# Tuning a Minibinder for a Pentapeptide Repeat Protein

The target is a pentapeptide repeat-containing protein from Chloroflexota, possibly a single domain of a larger chain. The site lies near the C-terminal end of the sequence, where loops flank a short helix.

Target sequence: MANQQPIDLLRQGVNAWNAWRQGNPGAGPDLNEADLSGVDLSGANLNRVNLSGTKMSGAILSKADLSWSSLVGADLSEANLRGANLSGADLSAANLTLADLSNADLSKAVLIDTNLIEADLSEANLTDADLTGAFLGQANFRGTLVTPEQLNKAKSPDDIP

Starting minibinder, 63 residues: MSEAEKYISIAKIYYDAAGEENPSEEILEEAYQAAKEKFGEGEEVSADEFTEAMIEEIEEREQ

Predicted structure:
């Protein structure tokens, strides 16, 4: 179950959340399975936060710091992640269909079985990311830092979850 | 989806990521077949080895 106190603080807005994070740098907030749909989290400090199973469809996370967070099984469909820091994040089995990941830092991210169908990864950094089993159909890779070896681990273009 | 469609898709992504113009579908299909002919039926070829061979075939055809 998601911890209600961090959820309530985050729903008060990014400034309150970021101030709390700055005053509590050792905290490991647990927002497991929270419903954050429609919340504007742009610029939020979500470093190392547990966001597993969260509902964030259509959320605004532009320039948020999600580095080293757990996003396992999260619903990020149609989310705005432009310029977000997702380095080292665990996005295994997450739904990123139609998400805007342009200019995002996904270096070292775990993208195992992640649904990236129609996602915009233009100019994103996928250096050292693990794409094993990812669904990449119709995703935009213009300018993306990625290797053929990483791409070979993904699903075929018409495979769907 | 066929094995050909998988490797053609990977090649397209590779050229997109590099900021280069995508090869024509004709070139992509020809490069796939040429790479397949390099590795006989039943030969164990890693996906990475096949992709490398296919990219070489594309580059030969775009000269």
């Amino acid at each position: 179950m998601a911890n209600q106190q961090p959820i309530d603080l985050l729903r008060q807005g990014v400034n309150a959340w970021n101030a709390w994070r700055q005053g509590n740098p050792g905290a490991g907030p647990d927002l497991n399975e929270a419903d954050l749909s429609g919340v504007d989290l742009s610029g939020a400090n979500l470093n190392r936060v547990n966001l597993s199973g969260t509902k964030m469809s259509g959320a605004i996370l532009s320039k948020a710091d999600l580095s080293w967070s757990s996003l396992v099984g999260a619903d990020l469909s149609e989310a705005n992640l432009r310029g977000a820091n997702l380095s080292g994040a665990d996005l295994s089995a997450a739904n990123l269909t139609l998400a805007d990941l342009s200019n995002a830092d996904l270096s070292k991210a775990v993208l195992i079985d992640t649904n990236l169908i129609e996602a915009d990864l233009s100019e994103a950094n996928l250096t050292d990311a693990d794409l094993t089993g990812a669904f990449l159909g119709q995703a935009n890779f213009r300018g993306t830092l990625v290797t053929p070896e990483q791409l070979n681990k993904a699903k075929s273009p018409d495979d769907i979850p | 989806m066929s094995e050909a469609e998988k490797y053609i898709s990977i090649a397209k992504i590779y050229y997109d990521a590099a900021g280069e113009e995508n090869p024509s579908e004709e070139i992509l299909e020809e490069a796939y077949q040429a790479a397949k002919e390099k590795f006989g039926e039943g030969e164990e070829v890693s996906a990475d080895e096949f992709t490398e061979a296919m990219i070489e075939e594309i580059e030969e055809r775009e000269q």

At the outset, binder helix 1 lies against a patch that includes target F141, P148, L151 and P157, while helix 3 meets target E149 and N152. All structures and outcomes described here are computed predictions about this interface, not measurements. Each mutant is compared with the parent, meaning the best design so far.

## 1. D16->Q

Binder D16, in helix 1, forms a backbone-to-backbone hydrogen bond with target G143. Glutamine here is predicted to strengthen binding, and the mutant becomes the parent. Q16 hydrogen bonds to the backbone of target F141 and rests against F141 and R142. The likely advantage is that glutamine reaches farther than aspartate and can donate a side-chain hydrogen bond.

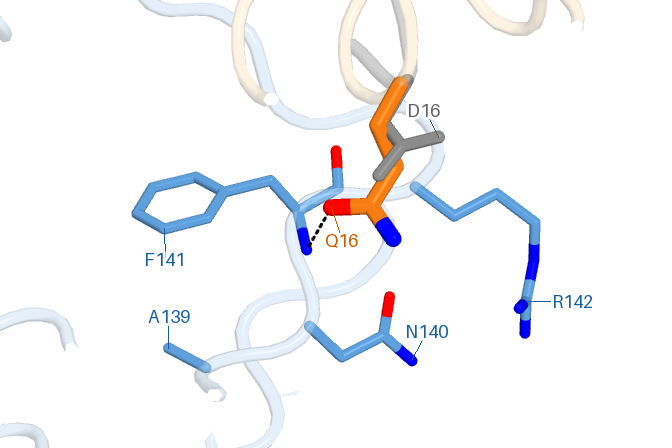
D16->Q beside target A139, N140, F141 and R142, with the old side chain in gray, the new one in orange and target residues in blue. Only one of the repeated predictions is pictured each time, with dashes for its possible hydrogen bonds; the text goes by what most predictions agree on, which may be fewer bonds.

## 2. I13->F

Binder I13, also in helix 1, sits against the hydrophobic target residues F141 and L151. The phenylalanine mutant is expected to be a much weaker binder. It has no reliably predicted binding mode, so its contacts are unknown. A rigid aromatic ring may not fit the space that isoleucine fills.

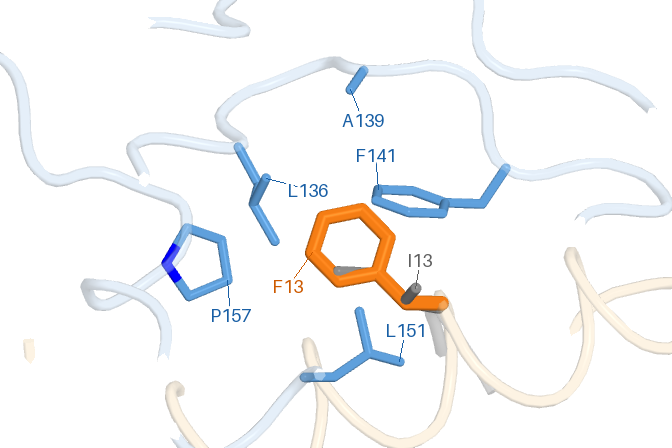
I13->F with target L136, A139, F141, L151 and P157.

## 3. K6->L

Early in helix 1, binder K6 only grazes target S156. Leucine is predicted to weaken binding greatly, leaving the binder's placement uncertain. So slight a contact does not explain the loss, although removing a positive charge may contribute.

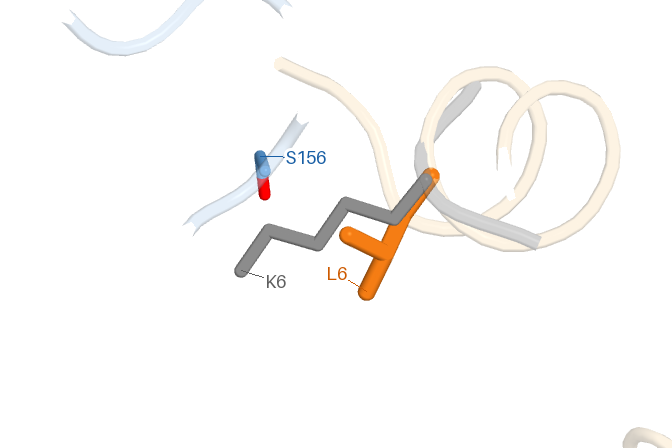
K6->L laid onto the parent's pose, with target S156.

## 4. M1->K

Binder M1, in the N-terminal loop, lies against target S156 and D158. Lysine leaves predicted binding about the same, and the parent is retained. K1 makes no consistent contact with the target, which suggests that the methionine's contacts contribute little.

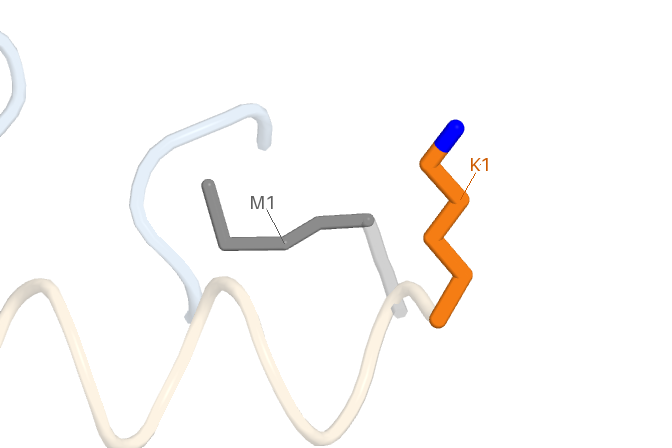
M1->K, with the parent laid onto the mutant's pose and no target residue close enough to draw.

## 5. I10->K

Binder I10, in helix 1, touches target N152 in the current parent. With lysine, the design is expected to be a far weaker binder. No dependable pose emerges, perhaps because a charged group would have to shed water to enter this part of the interface.

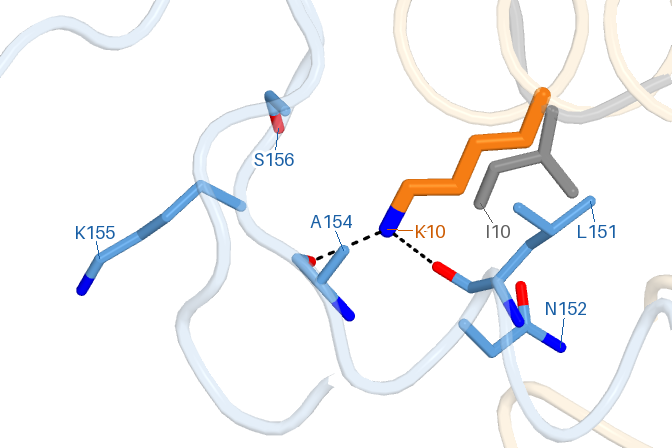
I10->K with target L151, N152, A154, K155 and S156.

## 6. N22->R

Binder N22 occupies the loop after helix 1 and has no lasting contact with the target. Arginine is predicted to strengthen binding greatly, and it joins Q16 in the parent. R22 makes no stable contact either, so direct interactions do not account for the gain. One possibility is longer-range electrostatics: the binder is rich in acidic residues, and a positive charge could ease its approach to the nearby target D159.

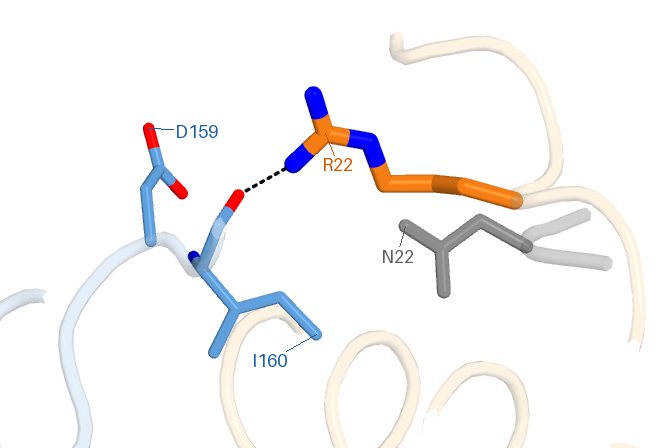
N22->R with target D159 and I160.

## 7. R22->M

The newly installed binder R22, which has no fixed partner on the target, changes to methionine. A much weaker binder is expected. M22 also stays free of the target, but the pose shifts. Binder I10 and A47 leave target P148, and binder K6 loses a hydrogen bond to the backbone of target N152. New contacts form, including binder Y14 with target P148 and binder A17 with target T144. Since neutral asparagine and methionine both fare worse than arginine, charge probably matters more here than length.

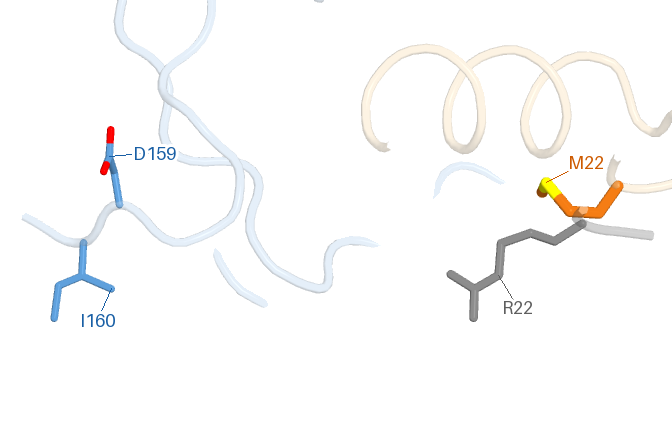
R22->M with target D159 and I160.

## 8. I10->Y

In the parent carrying Q16 and R22, binder I10 nestles among target P148, L151 and N152. Tyrosine is predicted to weaken binding sharply, and the mutant cannot be placed with confidence. Together with the lysine result, this suggests a space that suits a compact, nonpolar side chain.

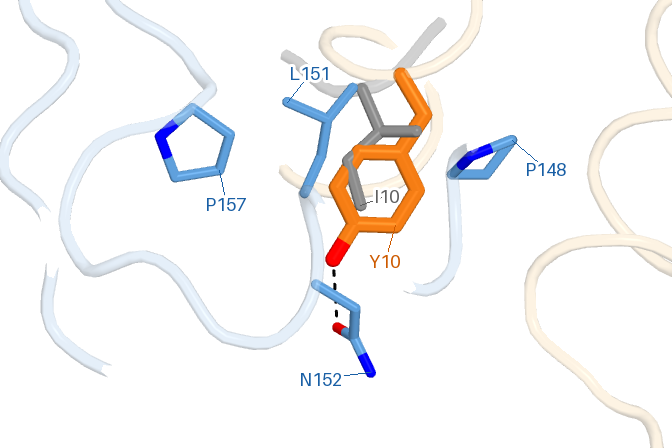
I10->Y with target P148, L151, N152 and P157.

## 9. Q16->W

Binder Q16 hydrogen bonds to the backbone of target F141 and lies along F141 and R142. The tryptophan mutant is expected to be a far weaker binder. Its orientation on the target is unresolved. The bulky indole probably cannot reproduce the hydrogen-bond geometry of glutamine's slender, flexible side chain.

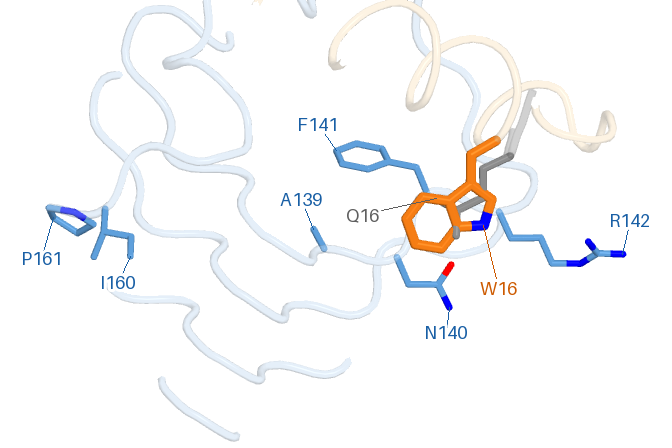
Q16->W with target A139, N140, F141, R142, I160 and P161.

## 10. I13->H

Binder I13 now touches target P157 as well as F141 and L151. Substituting histidine is predicted to weaken binding severely, and no trustworthy complex results. Like phenylalanine, histidine brings a flat ring, and its polar nitrogens are likely a further liability against this hydrophobic patch.

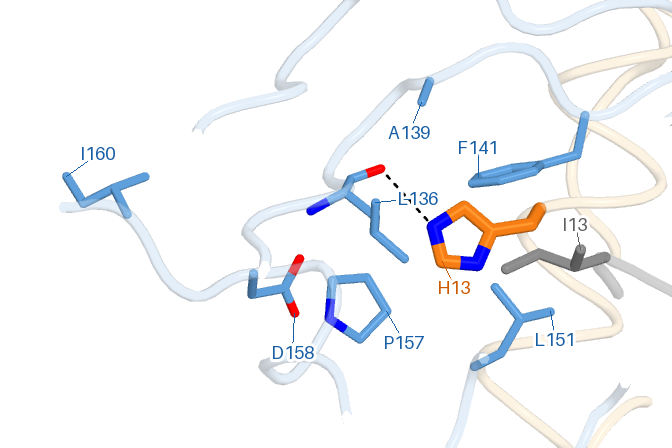
I13->H with nearby target residues, including F141, L151 and P157.

## 11. I13->T

Binder I13, set against target F141, L151 and P157, next becomes threonine. This mutant is expected to be a much weaker binder, with no well-defined pose. Threonine keeps isoleucine's β-branch but is shorter and carries a hydroxyl. Branching alone therefore seems insufficient without the nonpolar volume to cover the patch.

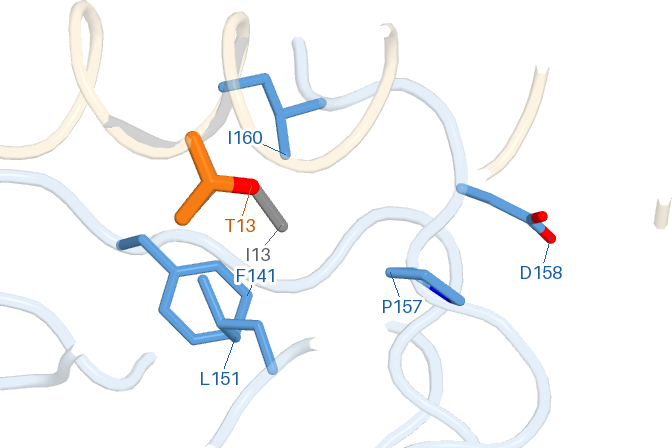
I13->T laid onto the parent's pose, with target F141, L151, P157, D158 and I160.

## 12. I13->K

Lysine takes the place of binder I13 opposite the same target trio of F141, L151 and P157. The mutation is predicted to weaken binding greatly. The bound arrangement is again uncertain, and the likely cause is the cost of burying a charge among nonpolar side chains.

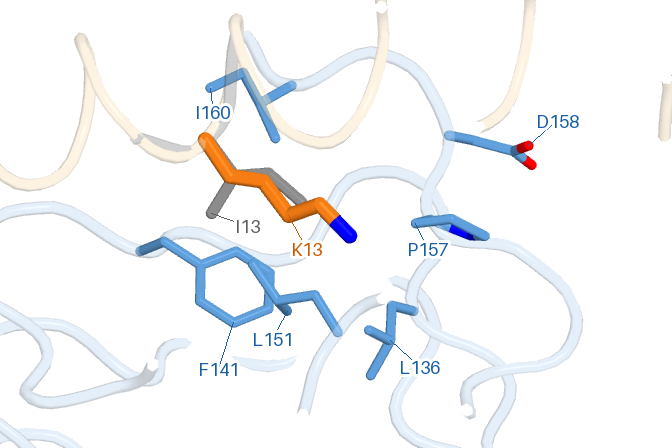
I13->K laid onto the parent's pose, with target residues including F141, L151, P157 and D158.

## 13. K12->Q

Binder K12, in helix 1, makes no persistent contact with the target. With glutamine, a far weaker binder is expected. Q12 finds no partner either, yet the binder moves. Its I10 and A47 lose contact with target P148, its Y14 meets that proline, and its E5 comes close to the like-charged target D158. Contacts at position 12 do not explain the result. As at position 22, a positive charge may offset repulsion between acidic surfaces.

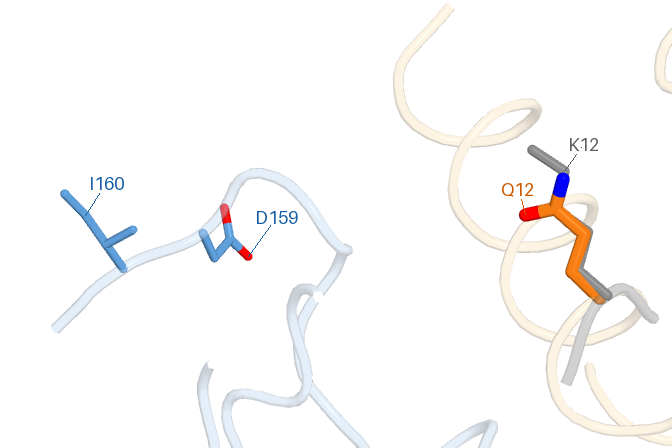
K12->Q with target D159 and I160.

## 14. Y7->L

Binder Y7, in helix 1, just brushes target N152. Leucine is predicted to weaken binding by a wide margin. L7 keeps that marginal contact, but the pose changes: binder A47 loses its contacts with target P148 and E149, and its backbone hydrogen bonds to target N152 instead. The local contact offers no explanation, though the tyrosine ring may help hold the binder's helices in position.

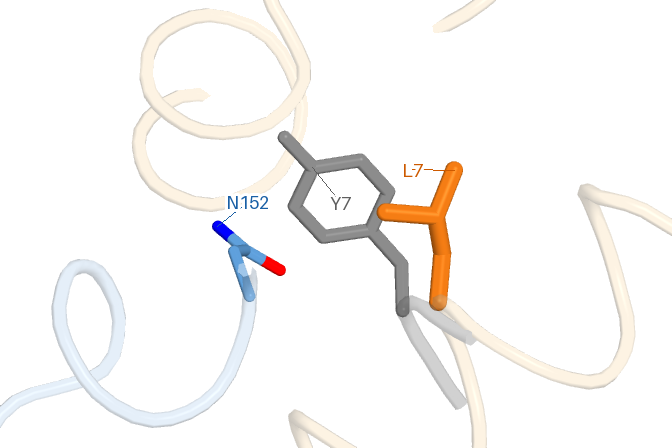
Y7->L with target N152.

## 15. Y14->M

Binder Y14, in helix 1, touches target P148 in the starting design but has no regular target contact in the parent. The methionine mutant is expected to be a stronger binder and becomes the new parent. M14 packs against target P148. Its flexible, nonpolar side chain probably adapts to the proline ring more readily than tyrosine can in this pose.

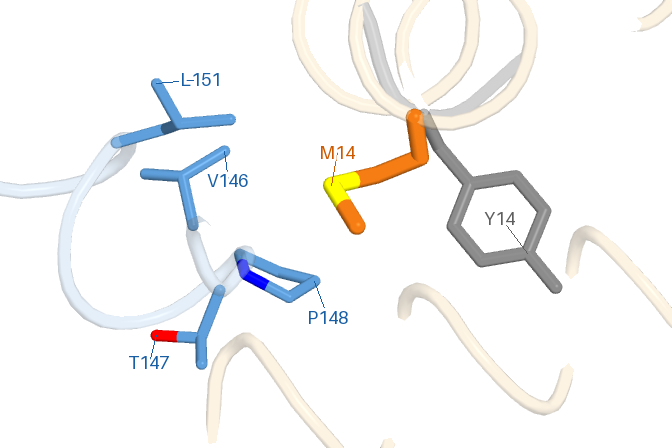
Y14->M with target V146, T147, P148 and L151.

## 16. I10->L

Binder I10, in contact with target P148, L151 and N152, changes to its isomer leucine. This is predicted to weaken binding greatly, so isoleucine stays. L10 still touches target L151 and N152 but trades P148 for P157, and the backbone of binder D48 loses its hydrogen bond to target E149. Size and hydrophobicity are nearly unchanged, so the position appears to depend on isoleucine's shape as well.

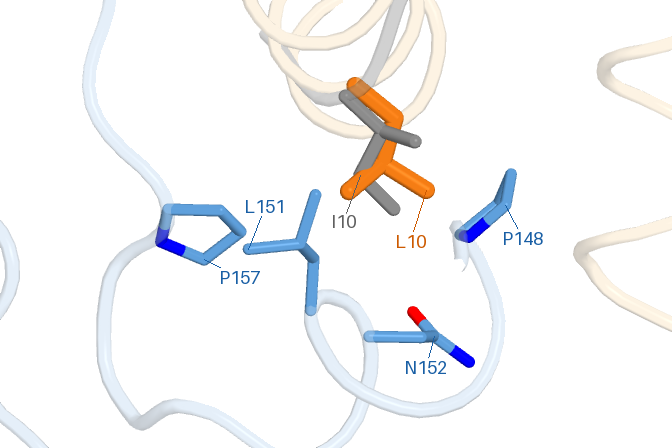
I10->L with target P148, L151, N152 and P157.

## The final design

The best design is D16->Q + N22->R + Y14->M. It is expected to be a much stronger binder than the starting design, and its interface is predicted with confidence.

Final sequence: MSEAEKYISIAKIMYQAAGEERPSEEILEEAYQAAKEKFGEGEEVSADEFTEAMIEEIEEREQ

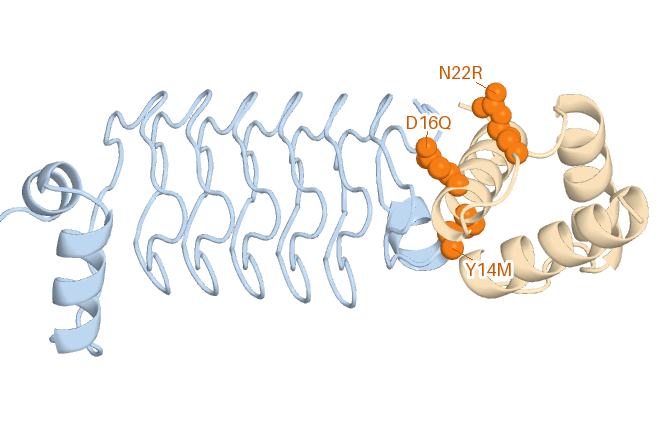
The final complex, with the target in pale blue, the binder in pale orange and the side chains that differ from the start as orange spheres.

## What this target wants from a binder

The predictions favor a closely fitted hydrophobic face on helix 1. Binder I13 covers target F141, L151 and P157, and binder I10 fits against target P148, L151 and N152. Isoleucine is preferred to every alternative tried at both positions. Beside them, the predictions favor a flexible nonpolar side chain, methionine, at binder position 14 to meet target P148, and glutamine at position 16 to hydrogen bond with the backbone of target F141.

Binder S9 and A17 add contacts with target P157 and G143, respectively, while A47, D48 and T51 in helix 3 engage the target helix bearing P148, E149 and N152. These binder positions are not varied, so their preferences remain open. Away from the close contacts, the predictions favor tyrosine at binder position 7 and positive charges at 6, 12 and 22, the charges possibly because target D158 and D159 lie nearby.

The changes to avoid, according to the predictions, are rings, charges or polar groups at binder positions 10 and 13, even the modest switch to leucine at 10, a bulky ring at 16, and the loss of those peripheral positive charges.